Researcher: The target is acyl carrier protein from Paenibacillus: MMNNGEVYAIIIEAAEAYNSEGDIDAPIDYSQGKETPLYGKDGVLDSLALVNFVVLLEQQLEDHFDVNIQIVSDKAMSQKTSPFLTIGTLSDFVESLIRDNVCSR

The starting binder is: RDRRARERRREFRAMFRALLKKFRRRLRRARGRRSDDEARELIRSFLRRAKRTARSDVDATDDDLERLAEAFLAAFEAR

The two are predicted to dock like this:
């Protein structure tokens, strides 16, 4: 069972890992918490950097939850509101993916 | 057991992220030229190459590669 805030904490860990890697334009400044913009008008990630970050996050989620979560998918692209706008929207979307995956096992 | 599949996914993800960084550097170097259409074509070529590279290394990750490539193209086109 997933604890409250566990996904958010993993997203922060992924942001820290991303920030420590070379060859990035700008670090993700997560001081705004869930309102931190990621992708879009105010976000620091362009489309290539977003994919890079999400793939890193998928790996960390698998390490923590032992499931293969597909964050960037047709389901994510069909959302009315992009799940990649902020850390908060991403956290909510990932929580729903984990809930669906764990329950189907 | 599933340990081998998990290790292959980890290796693929690391390789894919490295390729994305190299591709992004190429796009940034080309920025002084036009155009959005050229950038999109370069990204499509890169994704095709990444899919080919990962196929040669892993049996079970073809669907993972295709998923990532399609998601990348969709995100790029949504700009």
């Amino acid at each position: 069972m997933m604890n409250n805030g566990e996904v958010y904490a993993i997203i922060i860990e992924a942001a820290e890992a991303y920030n420590s890697e070379g060859d990035i334009d700008a670090p993700i400044d997560y001081s705004q918490g869930k309102e931190t913009p990621l992708y879009g008008k105010d976000g620091v990630l362009d489309s290539l950097a977003l994919v890079n970050f999400v793939v890193l996050l998928e790996q960390q989620l698998e390490d923590h939850f032992d499931v293969n979560i597909q964050i960037v998918s047709d389901k994510a692209m069909s959302q009315k509101t992009s799940p990649f706008l902020t850390i908060g929207t991403l956290s909510d979307f990932v929580e729903s993916l984990i809930r669906d995956n764990v329950c189907s096992r | 057991r599933d340990r081998r599949a998990r290790e292959r996914r980890r290796e693929f993800r690391a390789m894919f992220r490295a390729l994305l960084k190299k591709f992004r550097r190429r796009l940034r170097r080309a920025r002084g030229r036009r155009s959005d259409d050229e950038a999109r074509e370069l990204i499509r070529s890169f994704l095709r190459r990444a899919k080919r590279t990962a196929r040669s290394d892993v049996d079970a990750t073809d669907d993972d590669l295709e998923r990532l490539a399609e998601a990348f193209l969709a995100a790029f086109e949504a700009r």

Modeller: All structures and binding effects here are computed rather than measured, and may be mistaken.

Researcher: The first candidate changes binder Arg10 to Tyr, Arg17 to Phe, Ala74 to Tyr and Ala75 to Gln. Arg10 touches target Gln59 and Asp63. Arg17 salt-bridges target Glu21, hydrogen-bonds to Asn52 and rests against Val55 and Leu56. The alanines make little or no contact.

Modeller: Predicted affinity decreases sharply, and no reliable binding arrangement emerges. Removing positive charges from beside an acidic surface is a plausible cause.

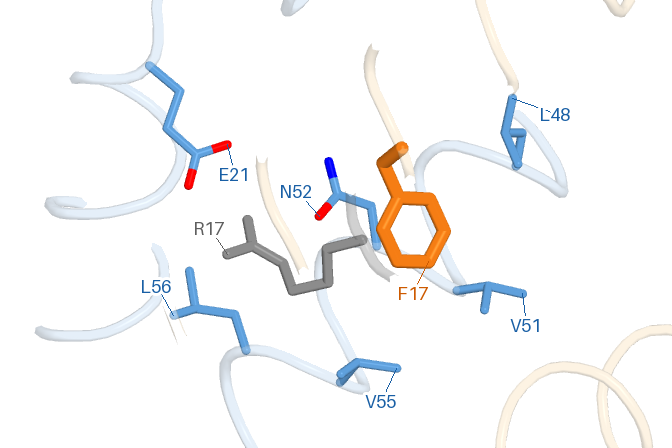
Arg17 to Phe near target Glu21 and Asn52, with the old side chain gray, the new one orange and target residues blue. Throughout, dashed lines are the polar contacts of just the one model drawn; a bond that most other predictions lack is treated as absent in the text.

Researcher: What about Arg17 to Met, Arg25 to Phe and Arg28 to Phe? These arginines pair with target Glu21, Asp23 and Asp25, respectively.

Modeller: That is expected to hurt badly. The binder's placement is uncertain, but hydrophobic side chains cannot replace those salt bridges.

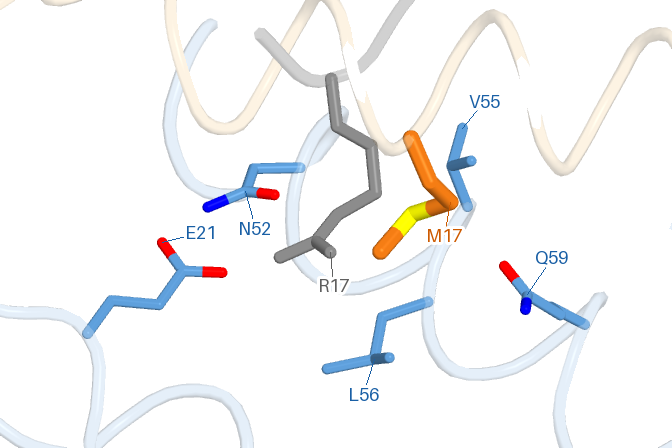
Arg17 to Met beside target Glu21, Asn52 and Val55.

Researcher: And Arg17 to Gln, opposite target Glu21 and Asn52, with Phe76 to Met? Phe76 only grazes target Ser47.

Modeller: Predicted binding is reduced, with no dependable pose. Glutamine can hydrogen-bond, but its lack of charge may matter.

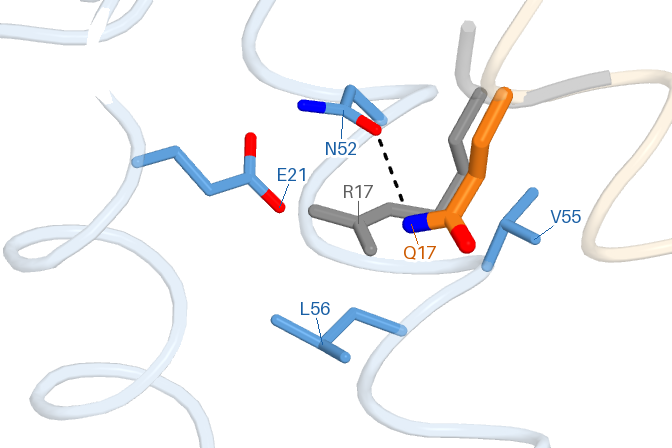
Arg17 to Gln beside target Glu21 and Asn52.

Researcher: Suppose Arg17 to Gln comes with Arg9 to Leu instead? Arg9 pairs with target Glu62 and touches Asn68.

Modeller: This is predicted to destabilize the complex greatly. The contacts are unresolved, though giving up another salt bridge could compound the loss.

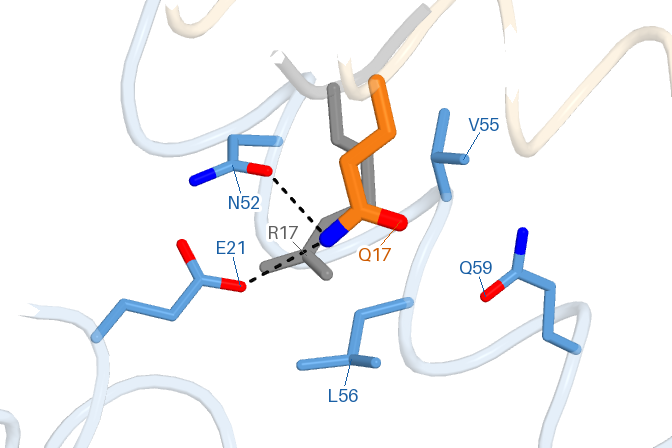
Arg17 to Gln among target Glu21, Asn52 and Gln59.

Researcher: How do Arg24 to His and Arg67 to Thr fare? Arg24 meets target Asp25, Asp46 and Leu48; Arg67 meets target Glu58 and Gln70.

Modeller: Predicted binding is essentially unchanged, so the starting binder remains the parent sequence. His24 hydrogen-bonds to target Asp46 and lies against Leu48 and Ala49, while Thr67 makes no lasting contact. A new salt bridge from binder Arg28 to target Asp23 may compensate.

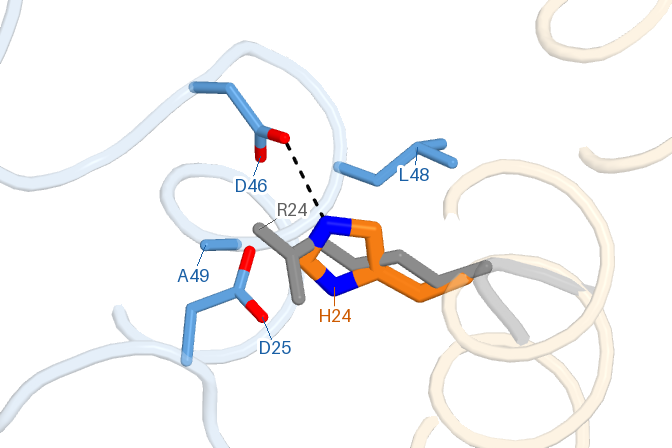
Arg24 to His near target Asp25, Asp46 and Leu48.

Researcher: What of Ala75 to Ile and Arg79 to Gln? Ala75 brushes target Ser47 and Met77, and Arg79 brushes target Tyr39 and Ser47.

Modeller: The pair is expected to help, and joins the parent sequence. Ile75 nestles against target Tyr39, Ser47, Leu50, Met77 and Phe84, its backbone hydrogen-bonding to Tyr39. Gln79 hydrogen-bonds to target Ser47. Filling a largely hydrophobic patch probably contributes, though either mutation could matter.

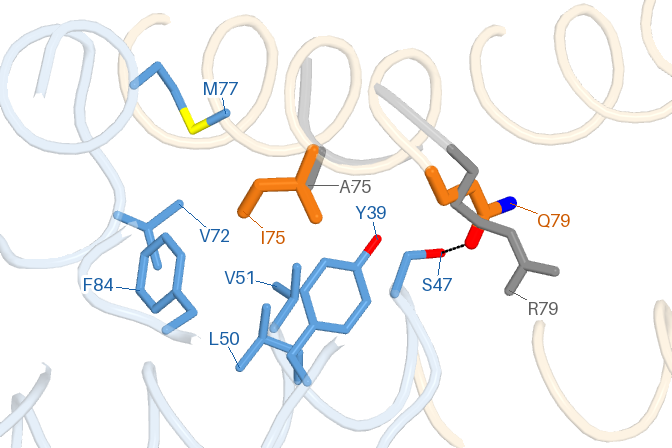
Ala75 to Ile and Arg79 to Gln near target Tyr39, Ser47 and Met77.

Researcher: Next come Ala71 to Thr and Phe76 to His. Ala71 now touches target Val72 and Ser73, and Phe76 touches target Ser47.

Modeller: Predicted affinity holds about level, and neither is kept. Thr71 reaches target Met77 and hydrogen-bonds to the Ser73 backbone; His76 hydrogen-bonds to target Ser47. These bonds may merely replace bonds to water.

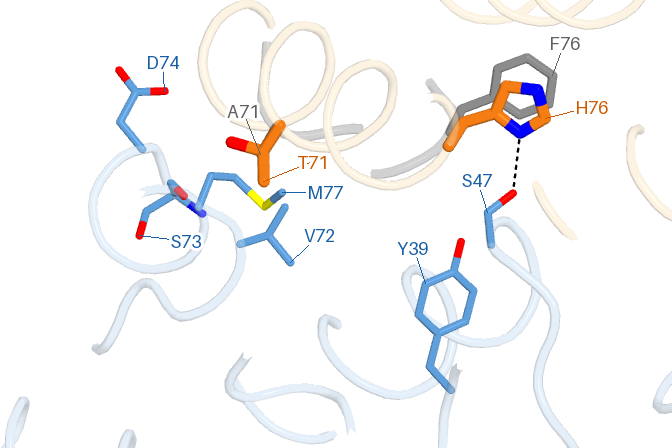
Ala71 to Thr and Phe76 to His near target Ser47 and Ser73.

Researcher: What about Arg9 to Met, Lys21 to Arg and Arg67 to Phe? The originals pair with target Glu62, Glu21 and Glu58, respectively.

Modeller: Predicted affinity decreases. Arg21 keeps its salt bridge, but Met9 and Phe67 lose theirs, and the binder's third helix sheds some packing. Those losses seem the likeliest cause.

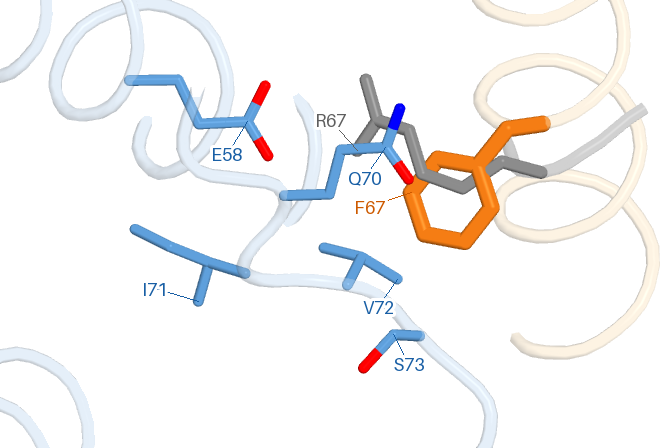
Arg67 to Phe beside target Glu58, Gln70 and Val72.

Researcher: And Arg17 to His with Arg25 to Asn, replacing the partners of target Glu21 and Asp23?

Modeller: Together they are expected to hurt. His17 hydrogen-bonds to target Glu21 and touches Asn52 and Leu56, while Asn25 scarcely reaches target Asp23. Shorter, mostly neutral side chains appear to be poor substitutes here.

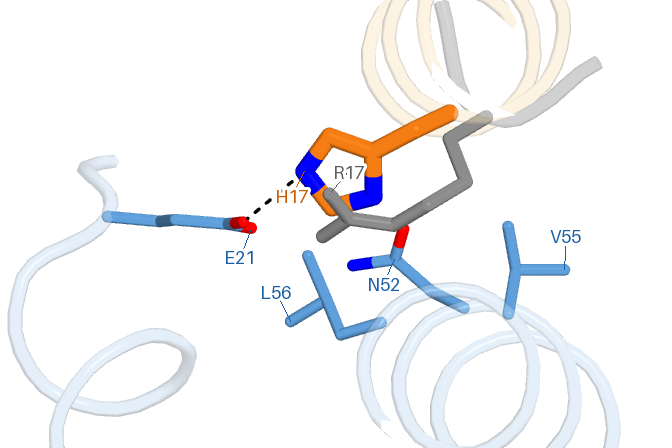
Arg17 to His near target Glu21, Asn52 and Leu56.

Researcher: Consider Arg9 to His, Arg17 to Ile and Arg24 to Lys. Between them, these arginines engage target Glu62, Glu21, Asp25 and Asp46.

Modeller: Predicted binding is greatly reduced, and the binder cannot be placed reliably. Lysine preserves charge, so I suspect the other mutations more.

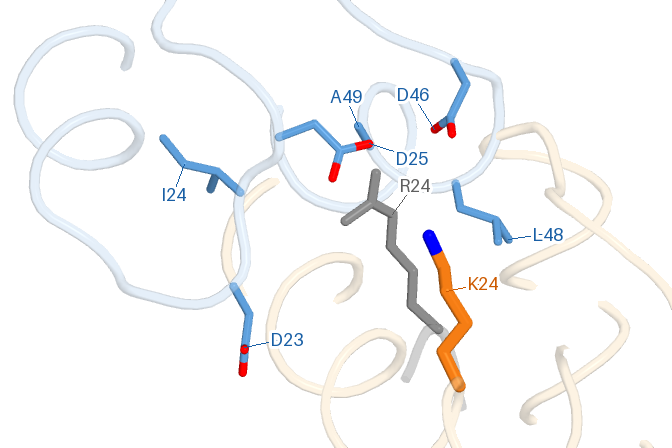
Arg24 to Lys, overlaid on the parent's pose, near target Asp25 and Asp46.

Researcher: What happens with Phe16 to Ile, Arg17 to Lys and Ala71 to Leu? Phe16 covers target Val51 and Val55, Arg17 links target Glu21 and Asn52, and Ala71 meets target Val72 and Ser73.

Modeller: A large decrease in affinity is predicted. Ile16 only skims target Val55, and Leu71 touches target Val72 and Met77. Lys17 keeps the salt bridge but loses target Leu56 and the Asn52 backbone. Shape may therefore matter alongside charge.

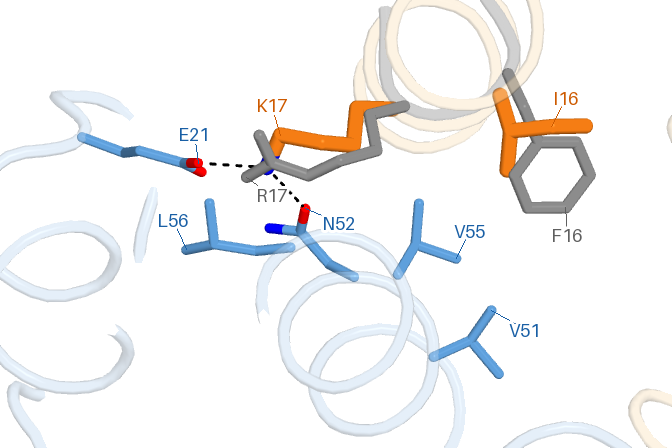
Arg17 to Lys and Phe16 to Ile near target Glu21, Asn52 and Val55.

Researcher: How about Arg1 to Gln, Leu20 to Glu, Arg24 to Ala and Phe76 to Tyr? Arg1 has no regular partner. Leu20 touches target Val51 and Asn52, Arg24 bridges target Asp25 and Asp46, and Phe76 touches target Ser47.

Modeller: They are predicted to destabilize the complex severely. None of the replacements makes more than glancing contact. Lost packing and added negative charge near an acidic surface could both contribute.

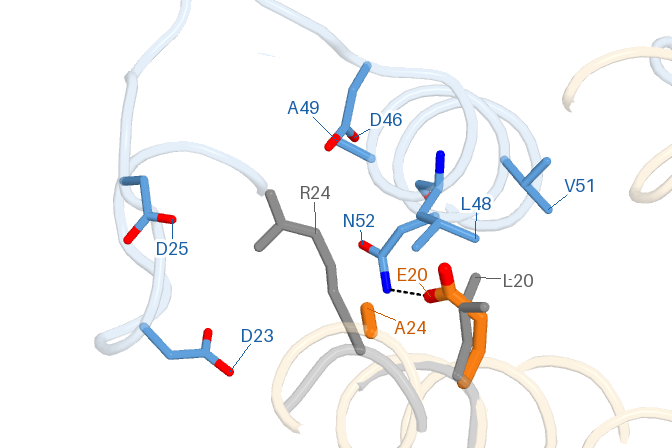
Arg24 to Ala and Leu20 to Glu near target Asp46, Leu48 and Val51.

Researcher: And Ala71 to Tyr, Ala74 to Leu and Ala78 to Leu? Ala71 contacts target Val72 and Ser73, Ala74 contacts target Met77, and Ala78 has no consistent partner.

Modeller: Predicted affinity increases greatly, making this the parent sequence. Tyr71 lies against target Val55 and Val72 and hydrogen-bonds to Glu58. Leu74 fits among target Val51, Val72, Met77 and Phe84. Leu78 meets target Tyr39 and Ser47, with a backbone hydrogen bond to Tyr39. Together, the larger side chains probably bury surface that the alanines leave exposed.

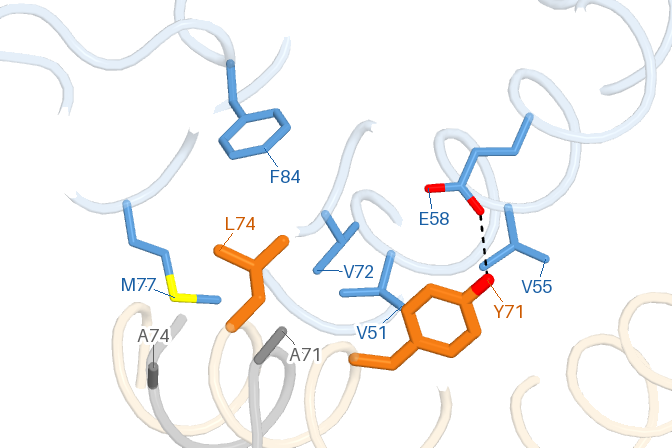
Ala71 to Tyr and Ala74 to Leu near target Glu58, Val72 and Phe84, with the old binder overlaid on the new pose.

Researcher: What about Arg9 to Val, Leu27 to Ile, Tyr71 to His and Leu74 to Ile? Arg9 pairs with target Glu62, Leu27 grazes target Leu48, and the others make the contacts you just described.

Modeller: Predicted binding is much reduced. Val9 loses the salt bridge, Ile27 loses touch, His71 shifts toward target Ser73 and Asp74, and Ile74 retains only target Met77. Binder Arg67 also releases target Glu58, so the cost may be spread widely.

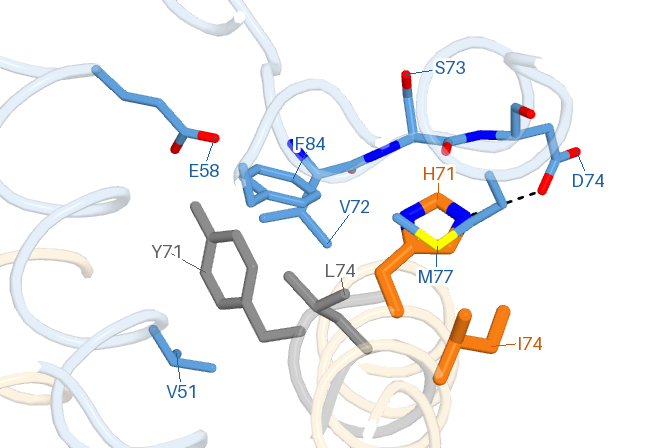
Tyr71 to His and Leu74 to Ile near target Glu58, Val72 and Met77.

Researcher: Suppose Leu74 to Ile accompanies Arg13 to His? Arg13 spans target Val55, Glu58, Gln59, Glu62 and Asn68.

Modeller: That is expected to hurt considerably. Here Ile74 keeps leucine's partners, whereas His13 retains only target Val55 and Gln59. This suggests the arginine's lost polar network matters, without isolating it.

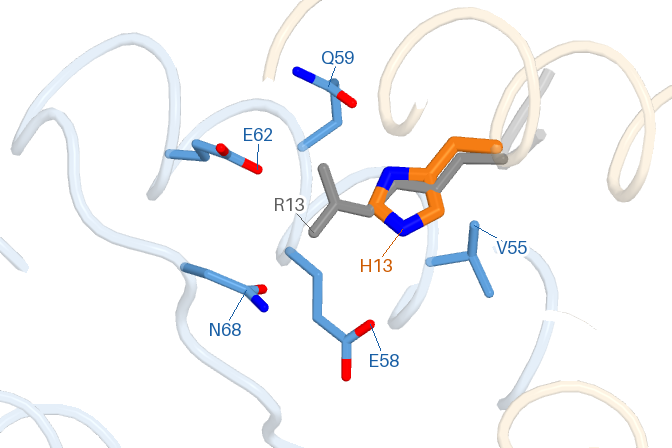
Arg13 to His among target Glu58, Gln59 and Glu62.

Researcher: What of Asp2 to Arg, Phe12 to Leu, Lys21 to Arg and Phe76 to Tyr? Only Lys21 currently has a steady partner, target Glu21.

Modeller: These are predicted to stabilize the complex, and all enter the parent sequence. Arg21 keeps the salt bridge and also touches target Asp23; the others remain unengaged. Extra positive charge may suit this target, but the contacts explain little.

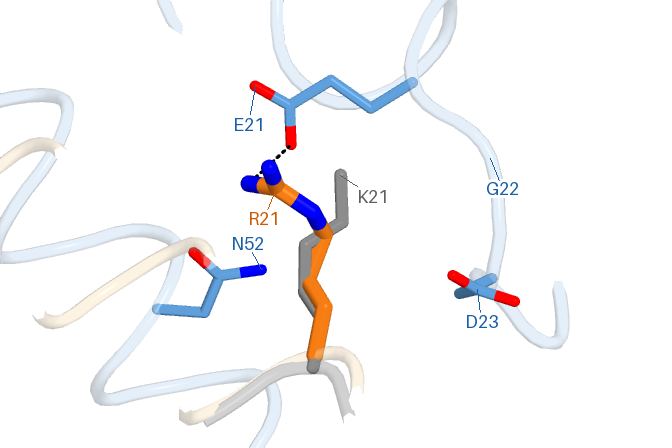
Lys21 to Arg beside target Glu21 and Asp23.

Researcher: And Arg24 to Lys with Asp36 to Lys? Arg24 engages target Asp25, Asp46 and Leu48, while Asp36, on the binder's second helix, has no lasting target contact.

Modeller: Predicted affinity decreases steeply. Lys24 trades target Asp46 for the Asp23 backbone, and Lys36 finds no partner. Binder Leu20, Arg21 and Phe23 also lose contacts, suggesting a disturbed first helix, though which mutation is responsible is unclear.

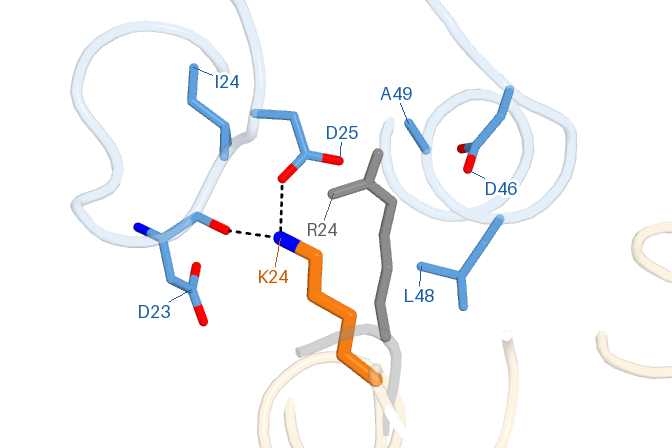
Arg24 to Lys near target Asp23, Asp25 and Asp46.

Researcher: How about Arg6 to Asn, Arg13 to Phe, Arg24 to Ser and Leu78 to Tyr? Arg6 pairs with target Asp66, Arg13 with target Glu58 and Glu62, and Arg24 with target Asp25 and Asp46. Leu78 rests against target Tyr39 and Ser47.

Modeller: This combination is predicted to destabilize the complex greatly, leaving no trustworthy pose. Losing several salt bridges is a likely reason, though the bulkier tyrosine could also fit poorly.

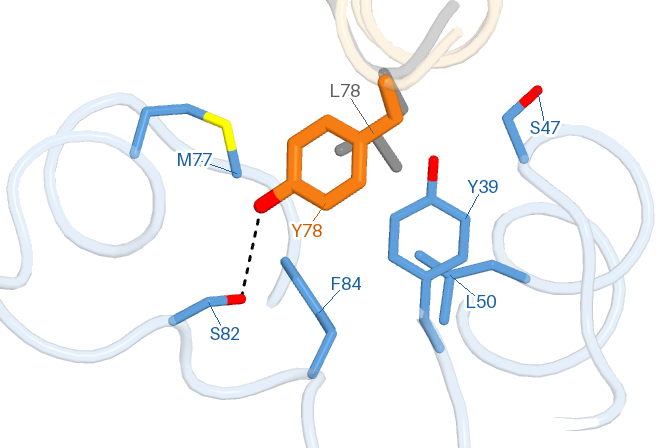
Leu78 to Tyr near target Tyr39, Ser47 and Phe84.

Researcher: What if Arg24 to Lys, opposite target Asp25 and Asp46, comes with Arg31 to Gly, at a binder loop position without a steady target partner?

Modeller: Predicted binding is about the same, and the parent sequence stays. Lys24 keeps arginine's partners, and binder Arg6 gains a salt bridge to target Asp63. Lysine thus seems tolerable here, suggesting that the earlier loss with Asp36 to Lys comes from that mutation or the combination.

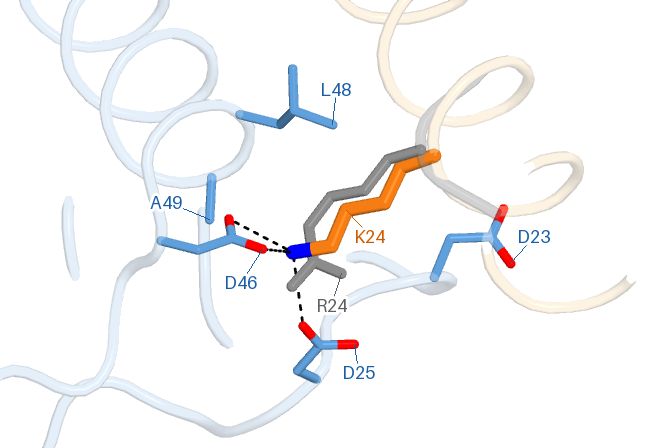
Arg24 to Lys near target Asp25, Asp46 and Leu48.

Researcher: Which candidate is best overall?

Modeller: The one carrying Asp2 to Arg, Phe12 to Leu, Lys21 to Arg, Ala71 to Tyr, Ala74 to Leu, Ala75 to Ile, Phe76 to Tyr, Ala78 to Leu and Arg79 to Gln. Its interface is confidently modelled, and predicted binding is greatly improved over the start. Its sequence is: RRRRARERRRELRAMFRALLRKFRRRLRRARGRRSDDEARELIRSFLRRAKRTARSDVDATDDDLERLAEYFLLIYELQ

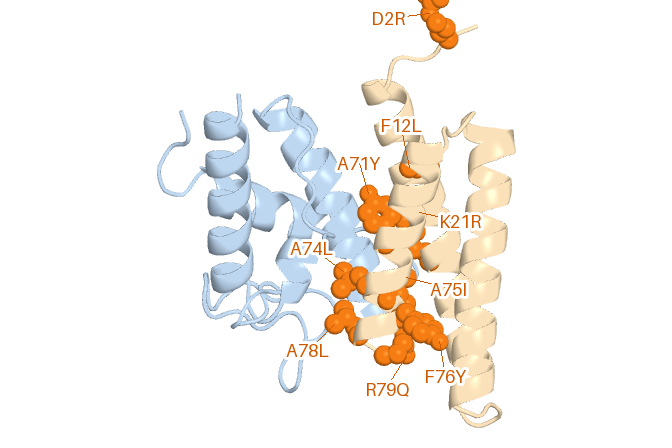
The final complex, with the target pale blue, the binder pale orange and side chains that differ from the start as orange spheres.

Researcher: What does this target want from a binder?

Modeller: The predictions favor an arginine-rich first helix. Binder positions 6, 9, 10 and 13 face the target's acidic stretch from Glu58 to Asp66, while 17, 21, 24, 25 and 28 face target Glu21, Asp23, Asp25 and Asp46. Every candidate replacing Arg9, Arg13 or Arg17 is expected to hurt, though each includes other mutations. Position 24 can accept lysine or histidine in some settings.

They also favor substantial hydrophobic side chains. Binder Phe16, Leu20 and Phe23 cover target Leu48, Val51 and Val55. On the third helix, Tyr71, Leu74, Ile75 and Leu78 extend that coverage to target Tyr39, Val72, Met77 and Phe84, with hydrogen bonds from Tyr71 to target Glu58 and from nearby Gln79 to target Ser47.

The predictions argue against stripping away interface arginines, placing an acid at position 20, or assuming that a similar side chain will keep the same contacts.